Researcher: A binder for this site has to cover exposed hydrophobic side chains on a row of strands while satisfying the asparagines and charged groups around them. The target is a DapH/DapD/GlmU-related protein from Bacteroidaceae: MIWHKRSSSAYIKYLRKKGIHIGEHCIIRAPRTARIDVSRPSLVTIGNNVDMNMNFQILTHDWASLVFRTKYNDFVNSSGHVTIGNNIYFGTNVVVLKGVTIGDNCVIGACSLVTKNIPANSVAAGVPCRGDMLNR

The starting nanobody, numbered sequentially along its chain, is: QVQLVETGGGLVQAGGSLRLSCATSGFIFGVIMMGWYRQAPGKERELVASIFRSGSINYADSVKGRFTISRDNAKNTISLEMNSLKPDDTAVYYCNIVQEYRGLRNNWGQGTQVTVSS

How does it meet that surface?

Modeller: Its I32, V98 and L104 cover a patch formed by target Y89, V107, G109 and V123. Its CDR2 loop faces target N49, N87 and N105. All structures and binding effects here are computed estimates that await experimental confirmation. Each step is compared with the parent, the best design so far.

Researcher: What does R53S+E100S+Y101F do, across CDR2 and CDR3?

Modeller: It ranks lower. Binder E100 hydrogen-bonds to target Y89 and the backbone of A110, and serine keeps neither bond. Binder R53 and Y101 have no steady contacts to lose, so the missing glutamate is the likeliest cause.

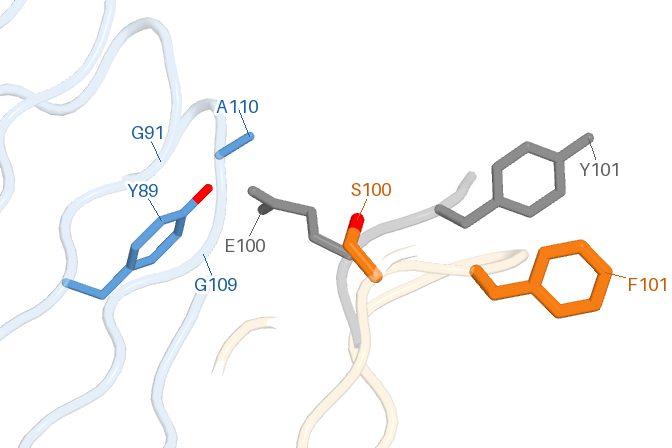
E100S+Y101F near target Y89, G109 and A110, with old side chains gray, new ones orange and target residues blue. Each close-up shows one of several predicted models, with close polar atoms joined by dashes; some don't hold up in repeat predictions, and the text doesn't count them.

Researcher: And F52S+S56R, both in CDR2?

Modeller: That is expected to hurt badly. In the parent, F52 rests against target N87 and N105, while binder S56 hydrogen-bonds to that same N87. The variant cannot be placed reliably, so lost aromatic packing and crowding by arginine are only possibilities.

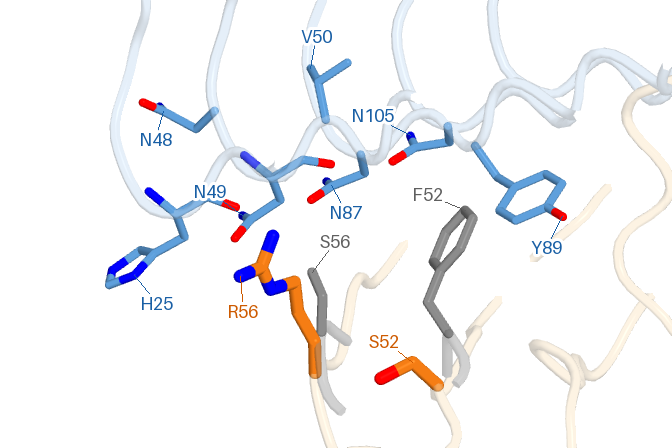
F52S+S56R overlaid on the parent's pose, near target N49, N87 and N105.

Researcher: How about F52Y+N58T+E100N?

Modeller: It ranks far lower, with no dependable binding geometry. The replacements alter both binder residues that lie against target N105, including the hydrogen-bonding N58, and shorten and neutralize binder E100. Any of them could be responsible.

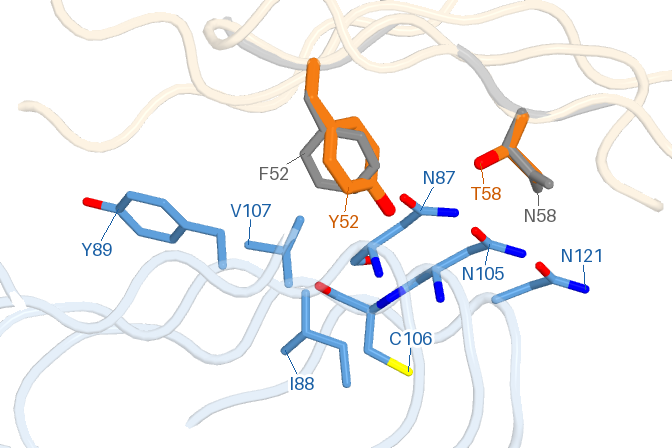
F52Y+N58T superimposed on the parent's pose, beside target N87, Y89 and N105.

Researcher: What about F52I alone?

Modeller: It is predicted to be harmless, ranking about level, and the parent stays. Isoleucine still touches target N87, trading N105 for N49, and binder S50 gains a hydrogen bond to target N87. An aromatic ring seems dispensable here.

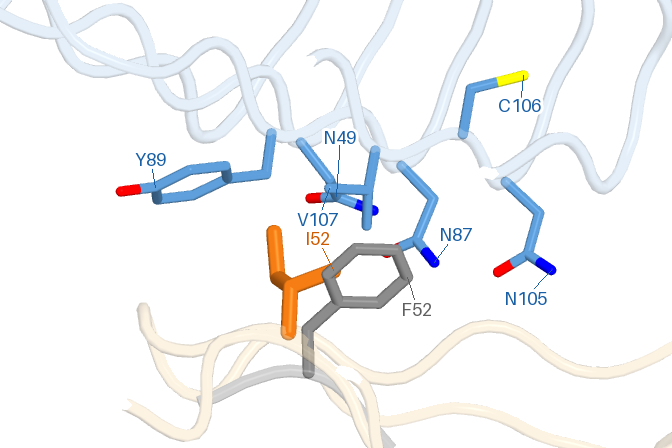
F52I among target N49, N87 and N105.

Researcher: Take I32Q+S56T+E100D, with a replacement in each CDR.

Modeller: The combination is predicted to be very harmful. Binder I32 normally nestles against target Y89 and V107, where glutamine would bring a polar amide, and aspartate would shorten the reach of binder position 100. These are inferences, since the variant's placement is uncertain.

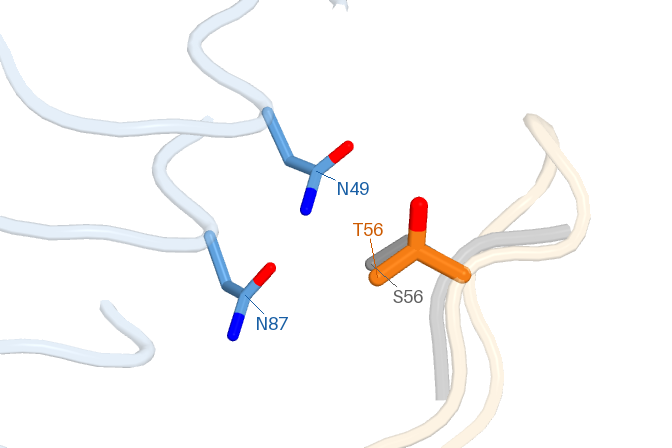
S56T laid onto the parent's pose, next to target N49 and N87.

Researcher: What happens with E100W+L104M+N106L, all in CDR3?

Modeller: This step ranks far lower and yields no trustworthy pose. Tryptophan removes the hydrogen-bonding carboxylate, while methionine replaces a leucine fitted against target V107, G109 and V123. Binder N106 only grazes target V123 and L134, but the effects cannot be separated.

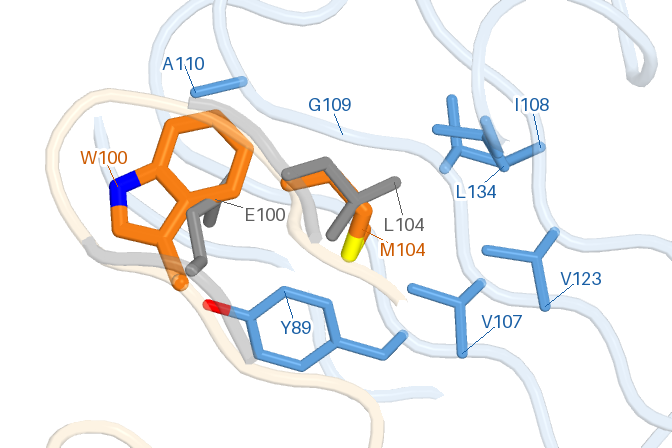
E100W+L104M overlaid on the parent's pose, with target Y89, V107, A110 and V123.

Researcher: And I32W by itself, in CDR1?

Modeller: It is expected to hurt greatly. Isoleucine fits against target Y89 and V107, whereas the tryptophan variant has no convincing placement. Hydrophobicity alone appears insufficient, perhaps because the indole is too large for the space.

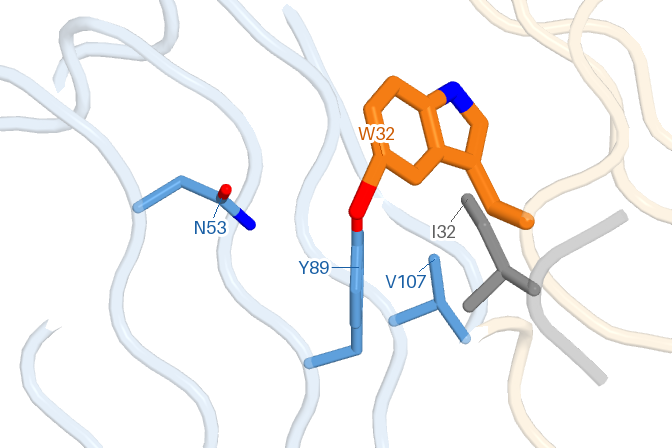
I32W near target N53, Y89 and V107.

Researcher: How does E100S fare on its own?

Modeller: It ranks lower. Serine gives up the hydrogen bonds to target Y89 and A110, along with packing against G109 and A110. This isolates a replacement from the first step and suggests that glutamate's reach and acceptor oxygens matter in this parent.

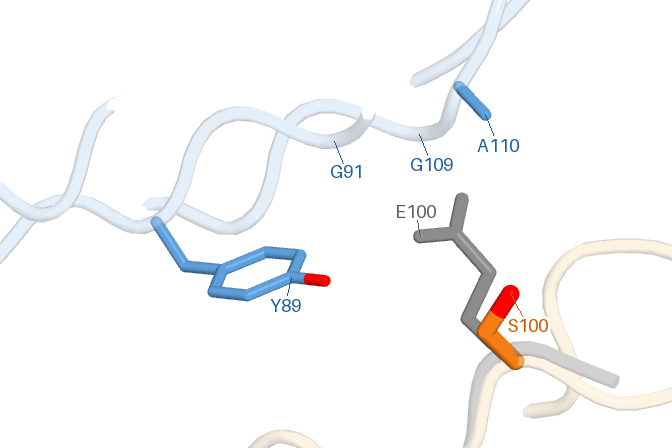
E100S beside target Y89, G109 and A110.

Researcher: What of I32L+F52Y+E100D?

Modeller: Together they are predicted to be very harmful, and no reliable complex emerges. Leucine moves a branch point beside target V107, tyrosine adds a hydroxyl near the target asparagines, and aspartate pulls the carboxylate back. Conservative replacements can apparently still spoil a close fit.

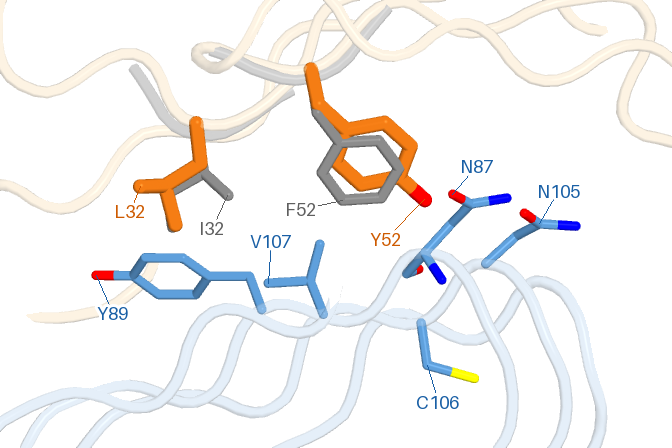
I32L+F52Y placed on the parent's pose, near target N87, Y89, N105 and V107.

Researcher: What does S56Y do in CDR2?

Modeller: It is expected to help, and becomes the parent. Serine's hydrogen bond to target N87 goes, but tyrosine keeps the contact with N49 and extends to H25. Binder R53 also gains a hydrogen bond to target N53. Broader coverage of these loops plausibly outweighs the lost bond.

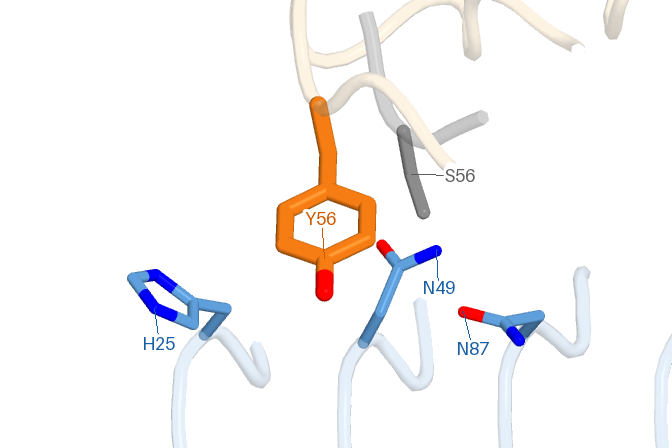
S56Y with target H25, N49 and N87.

Researcher: On that parent, how does F52H+R53Y do?

Modeller: It ranks far lower. Binder R53 now forms a salt bridge with target D51, and tyrosine offers only uncharged hydrogen bonding to target R29 and D51. Histidine loses phenylalanine's packing against target N87, and binder Y56 slips off target H25. Both lost charge pairing and looser packing may contribute.

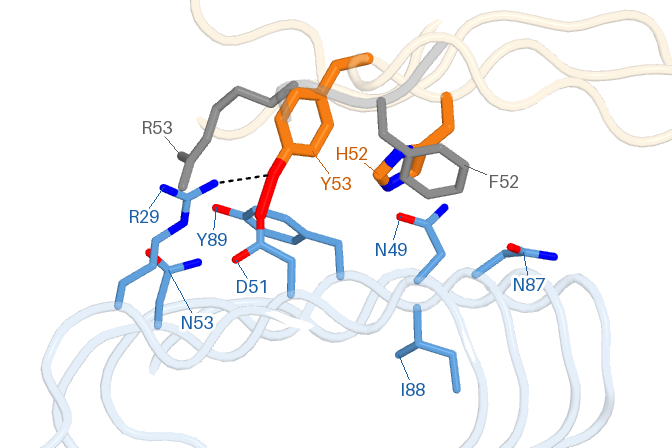
F52H+R53Y near target R29, D51, N87 and Y89.

Researcher: And I32L+L104R?

Modeller: The pair is expected to hurt severely. Both original side chains lean on target V107, with binder L104 also covering target V123. A charged group would probably suit those valines poorly, but without a credible pose or separate variants, I32L may share the blame.

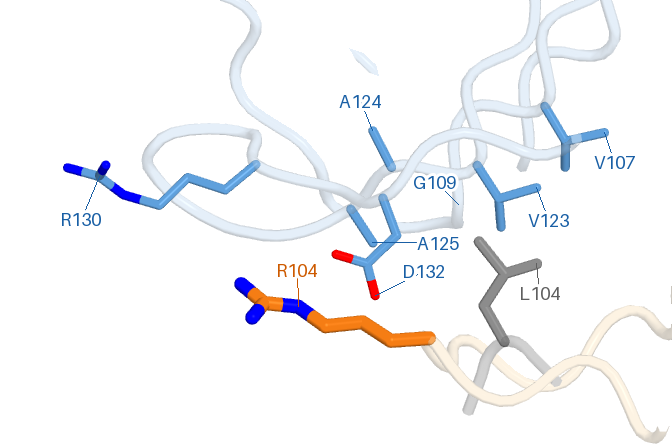
L104R superimposed on the parent's pose, near target V107, V123, R130 and D132.

Researcher: How about F52M+S54R in CDR2?

Modeller: That ranks higher, and both replacements carry forward. Binder S54 only brushes the surface, whereas arginine hydrogen-bonds to the backbone of target H25 and lies against I27 and D51, despite the target's positive R29 nearby. Methionine shifts its position's packing from target N87 to I88 and V107. Longer, flexible side chains may fit better here, though neither earns the credit alone.

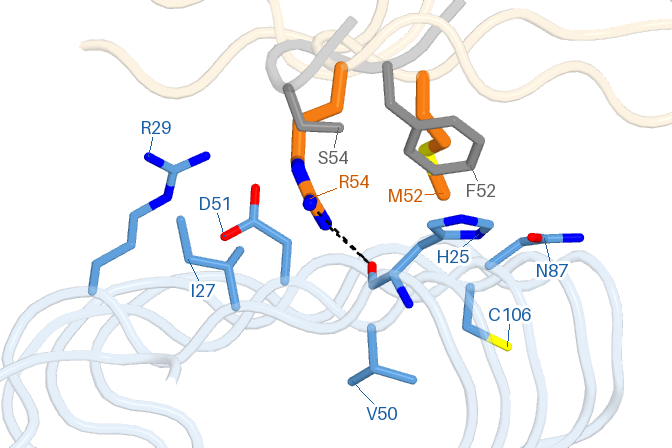
F52M+S54R among target H25, I27, R29, D51 and N87.

Researcher: What follows from I32G+Y56H+L104Y?

Modeller: It is predicted to be very harmful, leaving the pose unresolved. Glycine removes the side chain covering target Y89 and V107, histidine changes the ring beside target N49, and tyrosine adds bulk near target G109. A cavity, crowding or both could explain it.

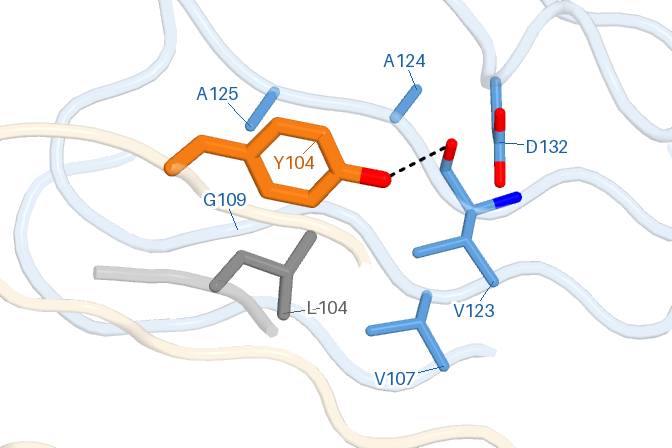
L104Y beside target V107, G109, V123 and D132.

Researcher: And R53K+L104N?

Modeller: This step ranks far lower. Asparagine leaves target V107, G109 and V123 for A125 and D132, and binder E100 loses its bond to the target A110 backbone. Lysine drops the salt bridge to target D51, although binder R54 takes it up. Uncovering the hydrophobic patch therefore looks the likelier cost.

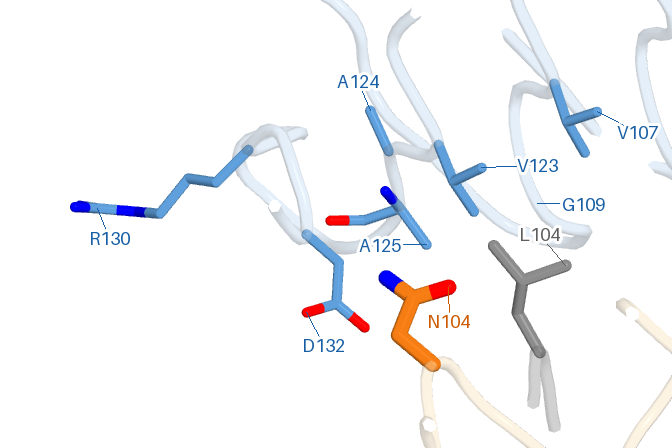
L104N near target V107, V123, A125 and D132.

Researcher: What about R53K+Y56F+N58I, all in CDR2?

Modeller: It ranks about the same, so the parent is retained. Lysine again lacks the bridge to target D51, while phenylalanine covers target H25 and N49 without needing a hydroxyl. Isoleucine meets target N87 and cannot hydrogen-bond to N105, but binder framework residue Y37 now does. Gains and losses may cancel.

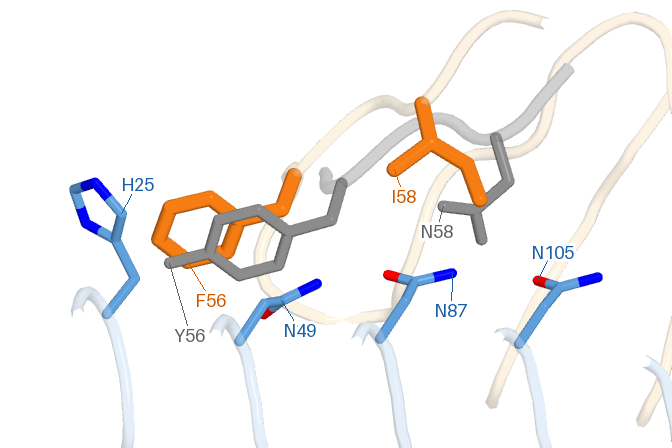
Y56F+N58I with target H25, N49, N87 and N105.

Researcher: How does R53W do alone?

Modeller: It is expected to hurt. Tryptophan lies against target R29 and Y89, but reduces the salt bridge with target D51 to a hydrogen bond. Binder M52 and R54 also lose some packing, which suggests that the rigid ring disturbs its neighbours.

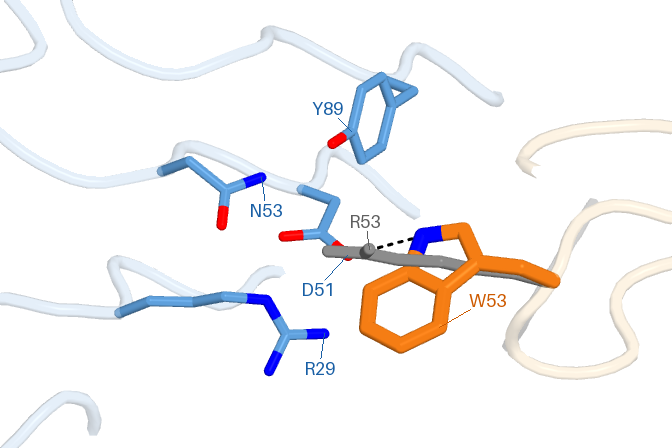
R53W among target R29, D51, N53 and Y89.

Researcher: And M33R+N58I+L104P, spanning the CDRs?

Modeller: These are predicted to be helpful, and all carry forward. Arginine keeps methionine's contact with target V107 and adds a hydrogen bond to the target N105 backbone. Isoleucine covers target N87 and N105, with binder Y37 supplying a hydrogen bond in place of asparagine's. Proline retains target G109 and V123 while exchanging V107 for A125. Binder E100 loses its bond to target Y89, so the gains presumably outweigh that, though no replacement is isolated.

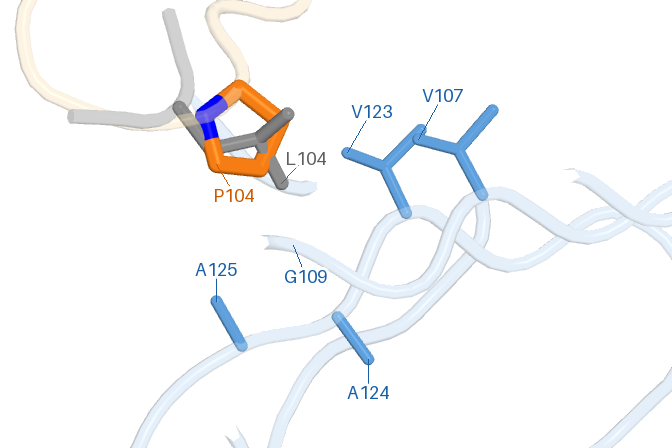
L104P against target V107, G109, V123 and A125.

Researcher: Which design is best overall?

Modeller: The one carrying M33R+F52M+S54R+Y56 from S56Y, together with N58I+L104P. It ranks far higher than the start and has a confidently predicted interface: QVQLVETGGGLVQAGGSLRLSCATSGFIFGVIRMGWYRQAPGKERELVASIMRRGYIIYADSVKGRFTISRDNAKNTISLEMNSLKPDDTAVYYCNIVQEYRGPRNNWGQGTQVTVSS

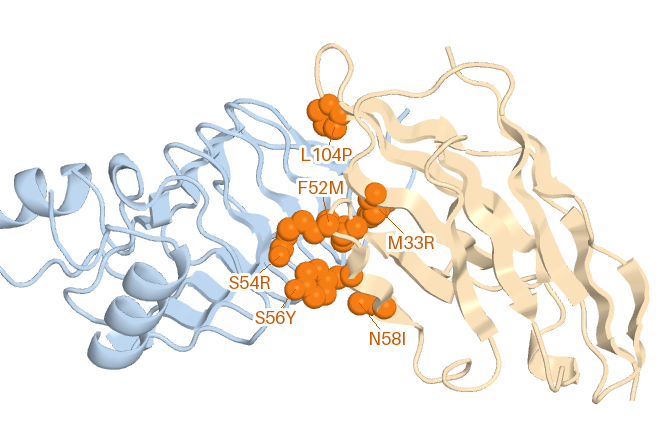
The whole final complex, with the target pale blue, the binder pale orange and side chains that differ from the start as orange spheres.

Researcher: So what does this target want from a binder?

Modeller: The predictions favor compact nonpolar side chains over target Y89, V107 and V123, supplied by binder I32, V98 and leucine or proline at 104. Beside these, they favor a hydrophobic residue at binder 52 and an aromatic ring at 56, facing target H25 and N49.

Around that core, the best model uses binder R33, Y37 and S50 to hydrogen-bond with target N105. Binder R53 bonds to target Y89, and binder R54 pairs with target D51. Binder R45, N106 and W108 cover the target's tail from M133 to N135.

The clearest things to avoid are tryptophan at binder 32 or 53 and, in the starting design, serine at 100, although E100 is not among the final interface's main contacts. Small or polar residues at binder 52, and polar, charged or aromatic ones at 104, also look unfavorable, but that evidence comes only from combined replacements.